Target, the ribonuclease P protein component from Deinococci: MLLGSLKGDYAFRRLQKGQAGYSKYLSVRWRGDQEGRIRVGIIVTKKLGKAVKRNLVRRRLLEALRALLREVNFMQGALFKKMPSFSLLIIARPEAVQATYKELEQSLRHALIRAKLIQ

Starting minibinder: DKIEEELEEITDAFLFIFMEGIDFSEIDLSDFVFVDVGNFSSEKFSKPAEEFFKAASKIAEEARDNGYSEEEFARALYEVVEPFLEKEEESQ

Backbone model:
Amino acid sequence: MLLGSLKGDYAFRRLQKGQAGYSKYLSVRWRGDQEGRIRVGIIVTKKLGKAVKRNLVRRRLLEALRALLREVNFMQGALFKKMPSFSLLIIARPEAVQATYKELEQSLRHALIRAKLIQ
Amino acid sequence: DKIEEELEEITDAFLFIFMEGIDFSEIDLSDFVFVDVGNFSSEKFSKPAEEFFKAASKIAEEARDNGYSEEEFARALYEVVEPFLEKEEESQ
């Protein structure tokens, strides 16, 4: 089997649904790691709009994420007791271009709670 | 290792996009922004990561055209990334 290697099996397992969350404007997925930092990937497709609008949504999501991380308790508290260590992927739906900053922040919080990353 | 990290990030993003049912024709490398929290400047992808992205995009088109399952796409995508990981290990 082409996925019989240790790397293949590991990559496939990372896609398990238990670490995904969905909300009105966003889909998120995260995975804990040992890197000692929080790595974030933000994907905003061209269907959302032109580059200026895509960059605006991206910046707002990064700002909202930074604000959330300062205030929340992580579901993985024991795992993260010295510092949070995970990677996070965020896909913005086309509708996100219509959202206010507050709506994006609430959507992000909701998605992260559903993904079981925060309480 | 930066290149291995880039390959894994792109792989994870492609898999997630596929699971969401999003059309890959609407995505290019500039739509993939990865940053460390606390330092929001992004870095350009390395040349091996750019080459992998192109190869992965072709596999994504094939997967859509042939109706791949999530497992079939993951296997196909991993098969494409393995040579890049092996080249990375051999080069200094």

The site centres on a target strand, Ile38 to Ile43, which pairs with a short binder strand. Binder helix 1 lies across the neighbouring sheet, helix 3 sits by the target's N-terminal region, and arginines and lysines ring the area. Target residues are labelled as such below, and all others are the binder's.

All structures and binding effects here are inferred by computation, not observed. Each candidate is compared with the template, the best design up to that point.

## Candidate 1

p.Glu9Trp + p.Asp36Leu is predicted to destabilize the complex. Both acids, in helix 1 and the strand respectively, lose salt bridges to target Arg39, and Asp36 also loses one to target Arg37. Trp9 reaches target Ser87 to Leu89, but the binder shifts and the strand pairing with target Ile42 breaks. The template stays.

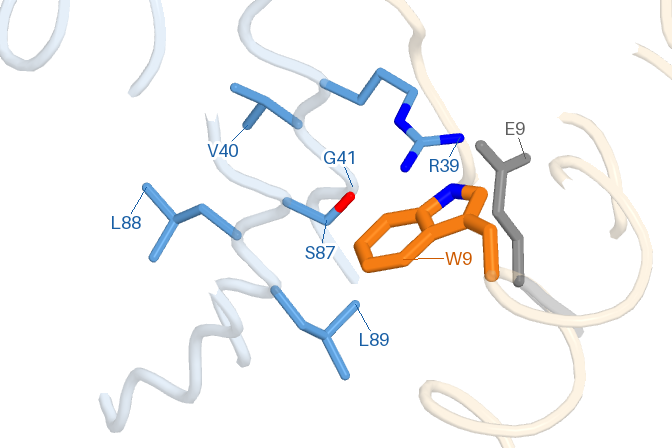
p.Glu9Trp near target Arg39 and Leu89, with the old side chain gray, the new one orange and target residues blue. In every panel, a dashed line is a polar contact in that particular model; the text counts only contacts that most of the models share.

## Candidate 2

Predicted affinity is higher with p.Glu5Arg + p.Val35Tyr, which becomes the template. On the strand, Tyr35 keeps its backbone bond to target Val40 and extends its side-chain contact from target Leu62 to Val40 and Ile42. That nonpolar coverage plausibly outweighs the change in helix 1, where Arg5 trades salt bridges for a like charge near target Arg37.

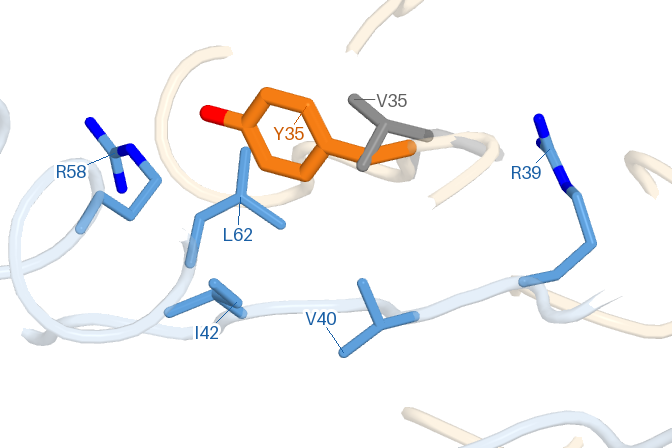
p.Val35Tyr with target Val40, Ile42 and Leu62.

## Candidate 3

p.Tyr35Arg + p.Glu71Val is computed to be unfavorable and is dropped. Arg35 retains the backbone bond but gives up the packing against target Val40, Ile42 and Leu62, probably the main cost. In helix 3, Val71 meets target Phe12 as the glutamate did.

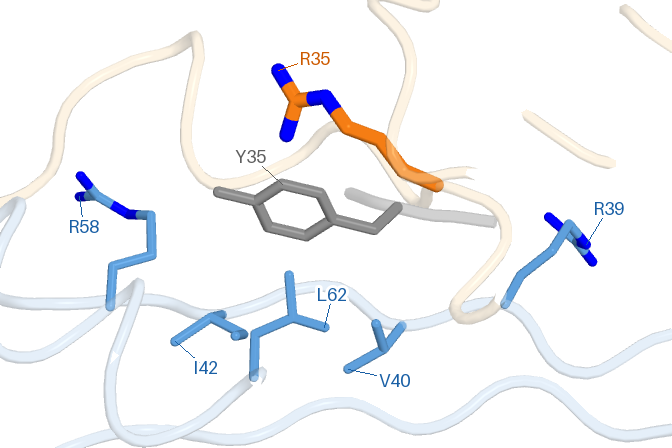
p.Tyr35Arg with target Val40, Ile42 and Leu62.

## Candidate 4

With p.Phe16Leu + p.Glu71Asp, predicted affinity is much lower, so the template stands. Phe16, in helix 1, spans target Ser27, Val28, Arg29, Leu89 and Ile91, while the smaller leucine misses the first two. Asp71 exchanges contact with target Phe12 for a hydrogen bond to target Gln16. Either loss could matter.

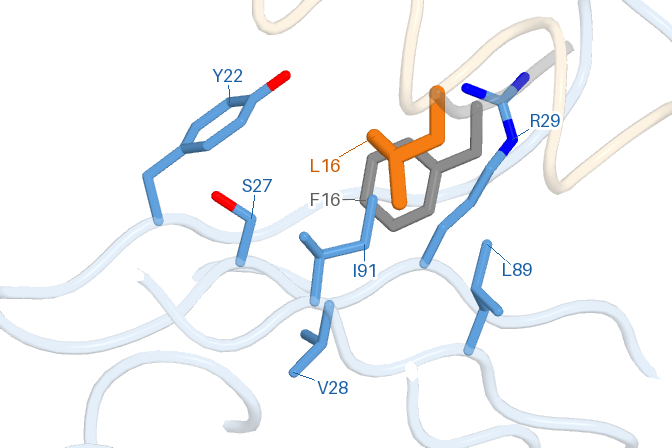
p.Phe16Leu with target Ser27 to Arg29, Leu89 and Ile91.

## Candidate 5

p.Glu9Arg + p.Ser30Phe is predicted to destabilize the complex strongly and is set aside. Charge reversal removes the bridge to target Arg39, and in the shifted binder Arg9 only grazes target Lys7 and Gly8. In the loop before the strand, Phe30 finds no lasting partner.

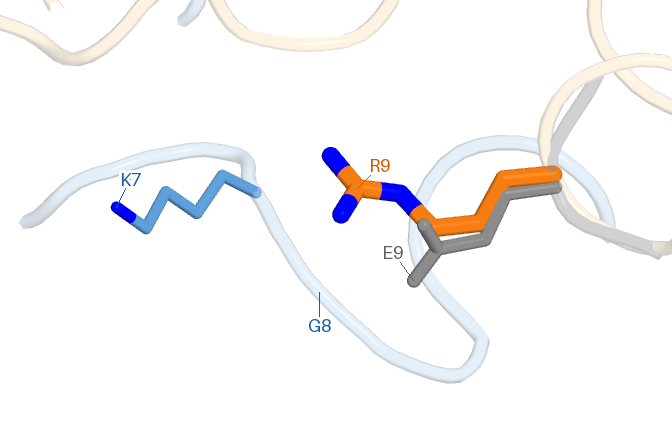
p.Glu9Arg near target Lys7 and Gly8, with the old binder overlaid on the new pose.

## Candidate 6

p.Ile22Leu + p.Asp31Trp is computed to be roughly neutral, leaving the template in place. Both sit in the loop after helix 1, where Leu22 preserves the contact with target Ile91. Trp31 gives up salt bridges to target Arg54 and Arg58 and lies against target Gly41 and Leu89, which may compensate.

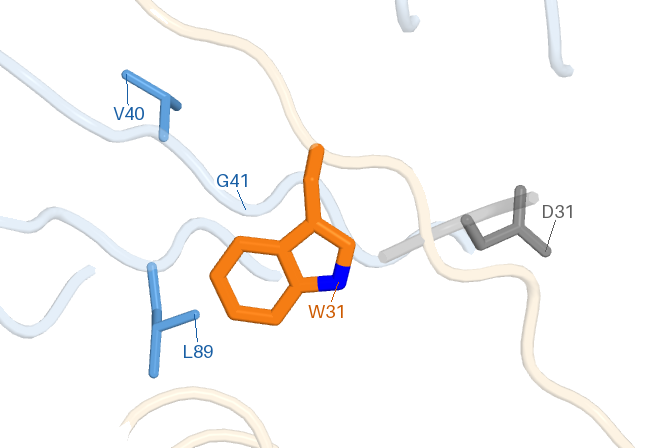
p.Asp31Trp near target Val40, Gly41 and Leu89, with the old binder overlaid on the new pose.

## Candidate 7

p.Tyr35Arg + p.Asp36Trp is computed to be strongly unfavorable and is discarded. Arg35 again loses the tyrosine's nonpolar contacts. Trp36 leans on target Arg37 and Arg39, which the aspartate only brushed, but that apparently cannot repay the loss.

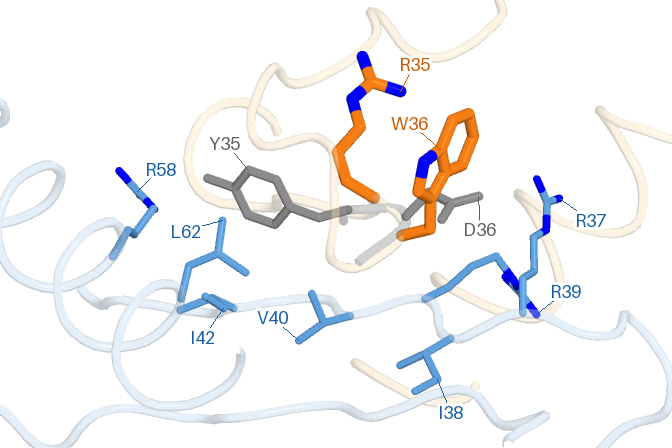
p.Tyr35Arg + p.Asp36Trp with target Arg37 to Val40, Ile42 and Leu62.

## Candidate 8

Predicted affinity is essentially unchanged by p.Ile27Val + p.Glu82Asp, and the template is retained. The shorter loop residue Val27 keeps target Thr45 but releases target Ile43. In helix 3, Asp82 swaps a salt bridge with target Lys7 for a hydrogen bond to the backbone of target Gly4.

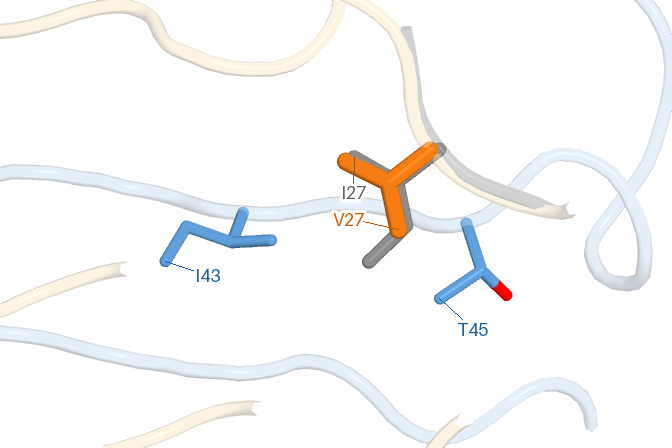
p.Ile27Val with target Ile43 and Thr45.

## Candidate 9

p.Phe16Trp + p.Asp28Trp is predicted to destabilize the complex and is not kept. Despite its larger ring, Trp16 holds only target Arg29 and Leu89, suggesting that shape matters more than bulk here. In the loop, Trp28 touches target Lys46 and Arg54 but forfeits the salt bridge to that lysine.

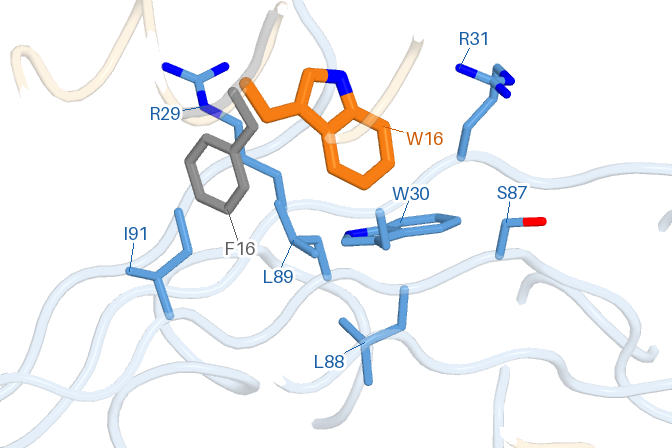
p.Phe16Trp with target Arg29, Leu89 and Ile91.

## Candidate 10

For p.Ile17Thr + p.Asp31Glu, predicted affinity is lower, and the template stays. Glu31 maintains the bridges to target Arg54 and Arg58. In helix 1, the smaller, polar Thr17 largely loses its hold on target Ile43, a likely cost, although the bridge from Asp28 to target Lys46 also disappears.

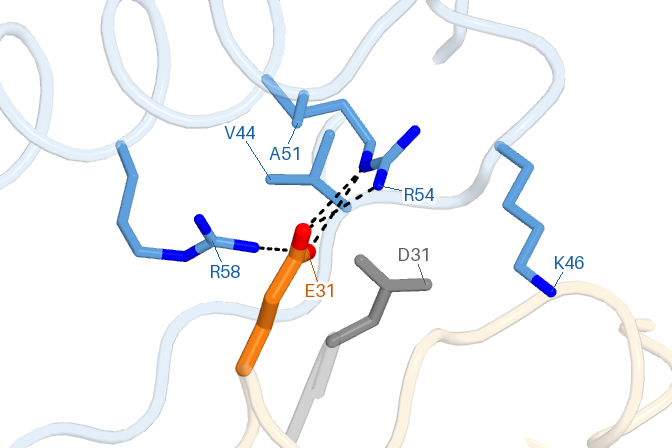
p.Asp31Glu with target Lys46, Arg54 and Arg58.

## Candidate 11

p.Glu71Arg + p.Tyr78Asp is predicted to stabilize the complex, and both helix 3 replacements enter the template. Arg71 still rests against target Phe12. Where Tyr78 touched target Ala11, Asp78 hydrogen-bonds to the backbone of target Tyr10, Ala11 and Phe12. These residues begin a helix, whose exposed amide groups suit a carboxylate, so capping may explain the gain.

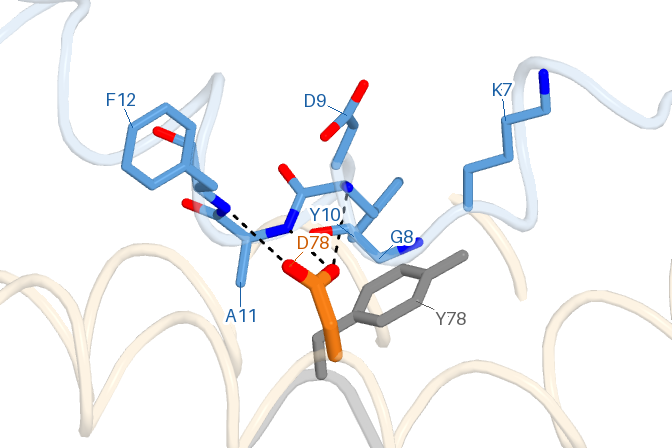
p.Tyr78Asp with target Lys7 to Phe12.

## Candidate 12

p.Phe16Leu + p.Phe34Val is computed to be unfavorable, so neither carries forward. Leu16 again falls short of target Ser27 and Val28. On the strand, Val34 keeps target Gly41 but loses target Leu89. Both replacements thin the cover over the target's sheet.

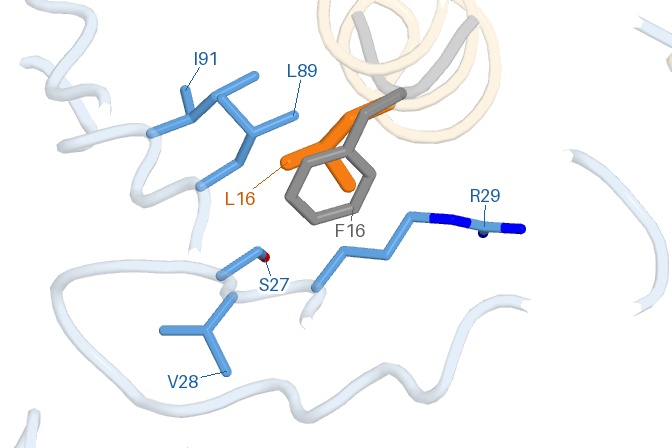
p.Phe16Leu with target Ser27 to Arg29, Leu89 and Ile91.

## Candidate 13

Predicted affinity is far lower with p.Glu9Ala + p.Met19Pro, which is dropped. Ala9 cannot bridge to target Arg39, and Pro19 loses the methionine's contacts with target Leu15 and Arg29. Lacking an amide hydrogen, proline may also distort helix 1.

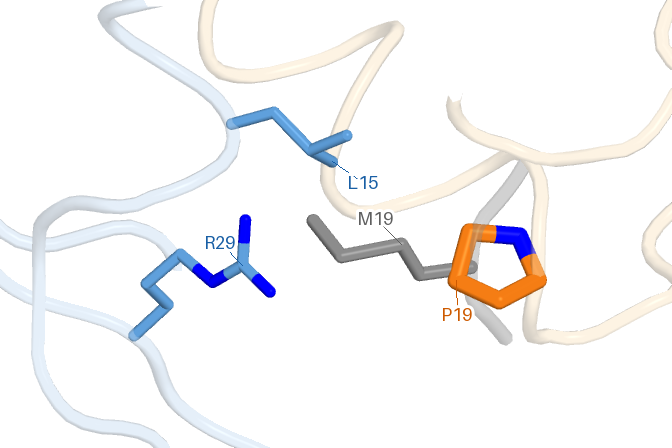
p.Met19Pro with target Leu15 and Arg29.

## Candidate 14

p.Val37Thr + p.Glu89Ile is predicted to leave stability about the same, and the template holds. Just past the strand, Thr37 adds a hydrogen bond to the backbone of target Ile38 and contact with target Val40, but loses target Leu69, perhaps an even trade. In helix 3, residue 89 moves from target Leu2 to Leu3.

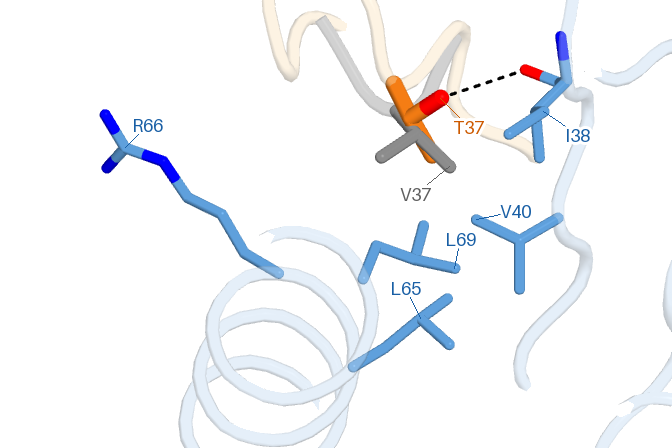
p.Val37Thr with target Ile38, Val40 and Leu69.

## Candidate 15

p.Arg5Ala + p.Phe34Asp is computed to be markedly unfavorable and is not adopted. Ala5 removes a like charge near target Arg37 and Arg39, along with most of its contact. Asp34 gains a bridge to target Arg39 but abandons target Gly41 and Leu89, a surface that seems to need nonpolar cover.

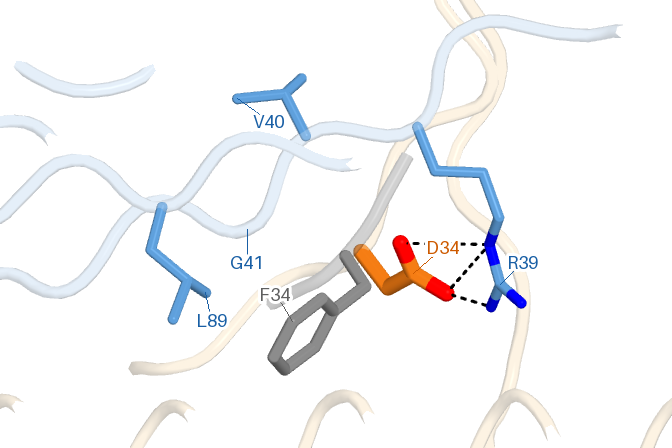
p.Phe34Asp with target Arg39, Gly41 and Leu89.

## Candidate 16

p.Val37Met + p.Glu89Leu is computed to be favorable and becomes the template. The long, flexible Met37 keeps target Ile38 and Leu69 while also reaching target Val40, Leu62 and Leu65. Leu89 in the binder has no persistent target contact, so filling this hydrophobic pocket is the likelier cause, even as Asp36 loses its salt bridges.

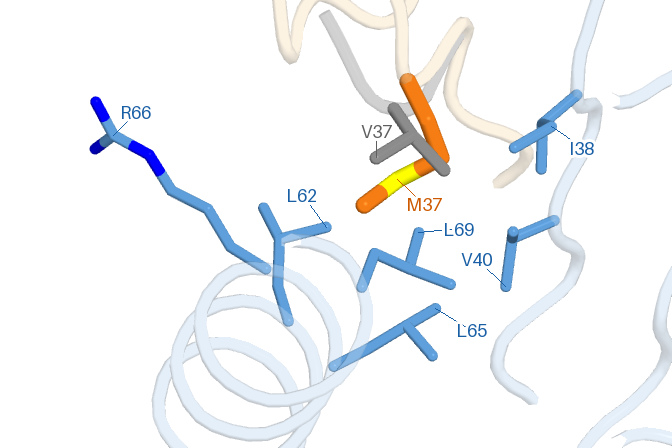
p.Val37Met with target Ile38, Val40, Leu62, Leu65 and Leu69.

## Candidate 17

Predicted affinity is lower for p.Met19Glu + p.Asp31Gly, leaving the template unchanged. Glu19 bridges to target Arg29 but loses target Leu15. Gly31 replaces the bridges to target Arg54 and Arg58 with a backbone hydrogen bond to the latter. Unlike tryptophan, it offers no packing in return, and the pairing of Val33 with target Ile42 is lost.

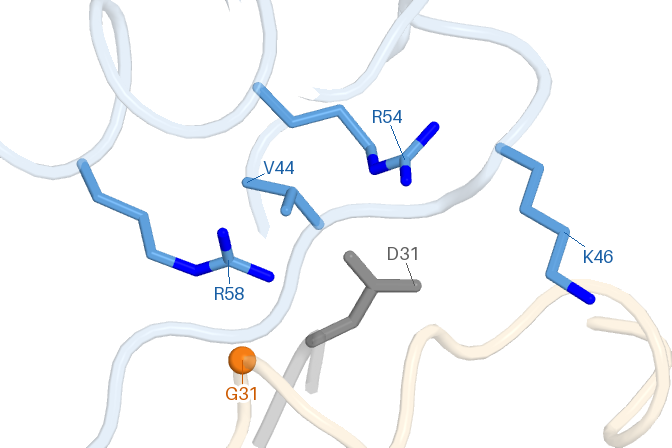
p.Asp31Gly with target Val44, Arg54 and Arg58.

## The resulting design

Candidate 16 is the best overall, with a confidently modelled interface and much higher predicted affinity than the start. It carries p.Glu5Arg + p.Val35Tyr + p.Val37Met + p.Glu71Arg + p.Tyr78Asp + p.Glu89Leu.

Final sequence: DKIERELEEITDAFLFIFMEGIDFSEIDLSDFVFYDMGNFSSEKFSKPAEEFFKAASKIAEEARDNGYSEREFARALDEVVEPFLEKELESQ

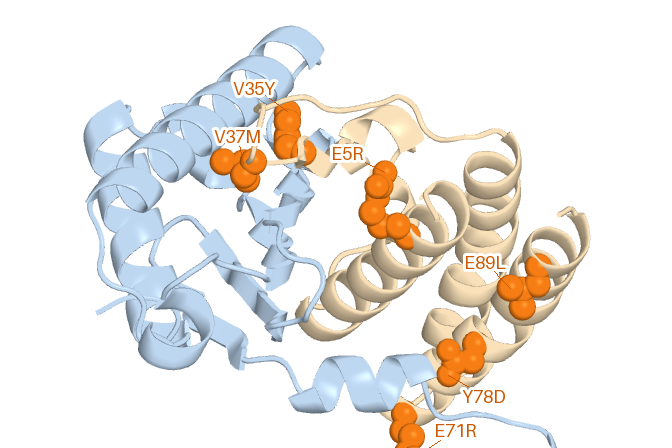
The final complex, with the target pale blue, the binder pale orange and side chains that differ from the start as orange spheres.

## What the target wants

Replacements came in pairs, so individual roles remain inferences. The predictions favor a strand paired with the backbone of target Ile38, Val40 and Ile42 and furnished with large hydrophobic side chains: Phe34 over target Gly41 and Leu89, Tyr35 against target Ile42 and Leu62, and Met37 in the pocket by target Leu65 and Leu69. In helix 1, they favor Phe16 on the sheet, flanked by nonpolar Ile17 and Met19.

Among polar contacts, they favor Glu9 facing target Arg39 and Asp78 at the backbone of target Tyr10 and Ala11, alongside Arg71, which bridges to target Asp9 in the final model. Conservative changes at 22 and 27 appear tolerated, and the salt bridges at 31 may be exchangeable for packing.

The predictions disfavor removing the acid at 9, resizing Phe16, shrinking Phe34, placing proline at 19, and putting charges at 34 or 35. Basic as this target is, a new salt bridge does not appear to repay lost hydrophobic contact.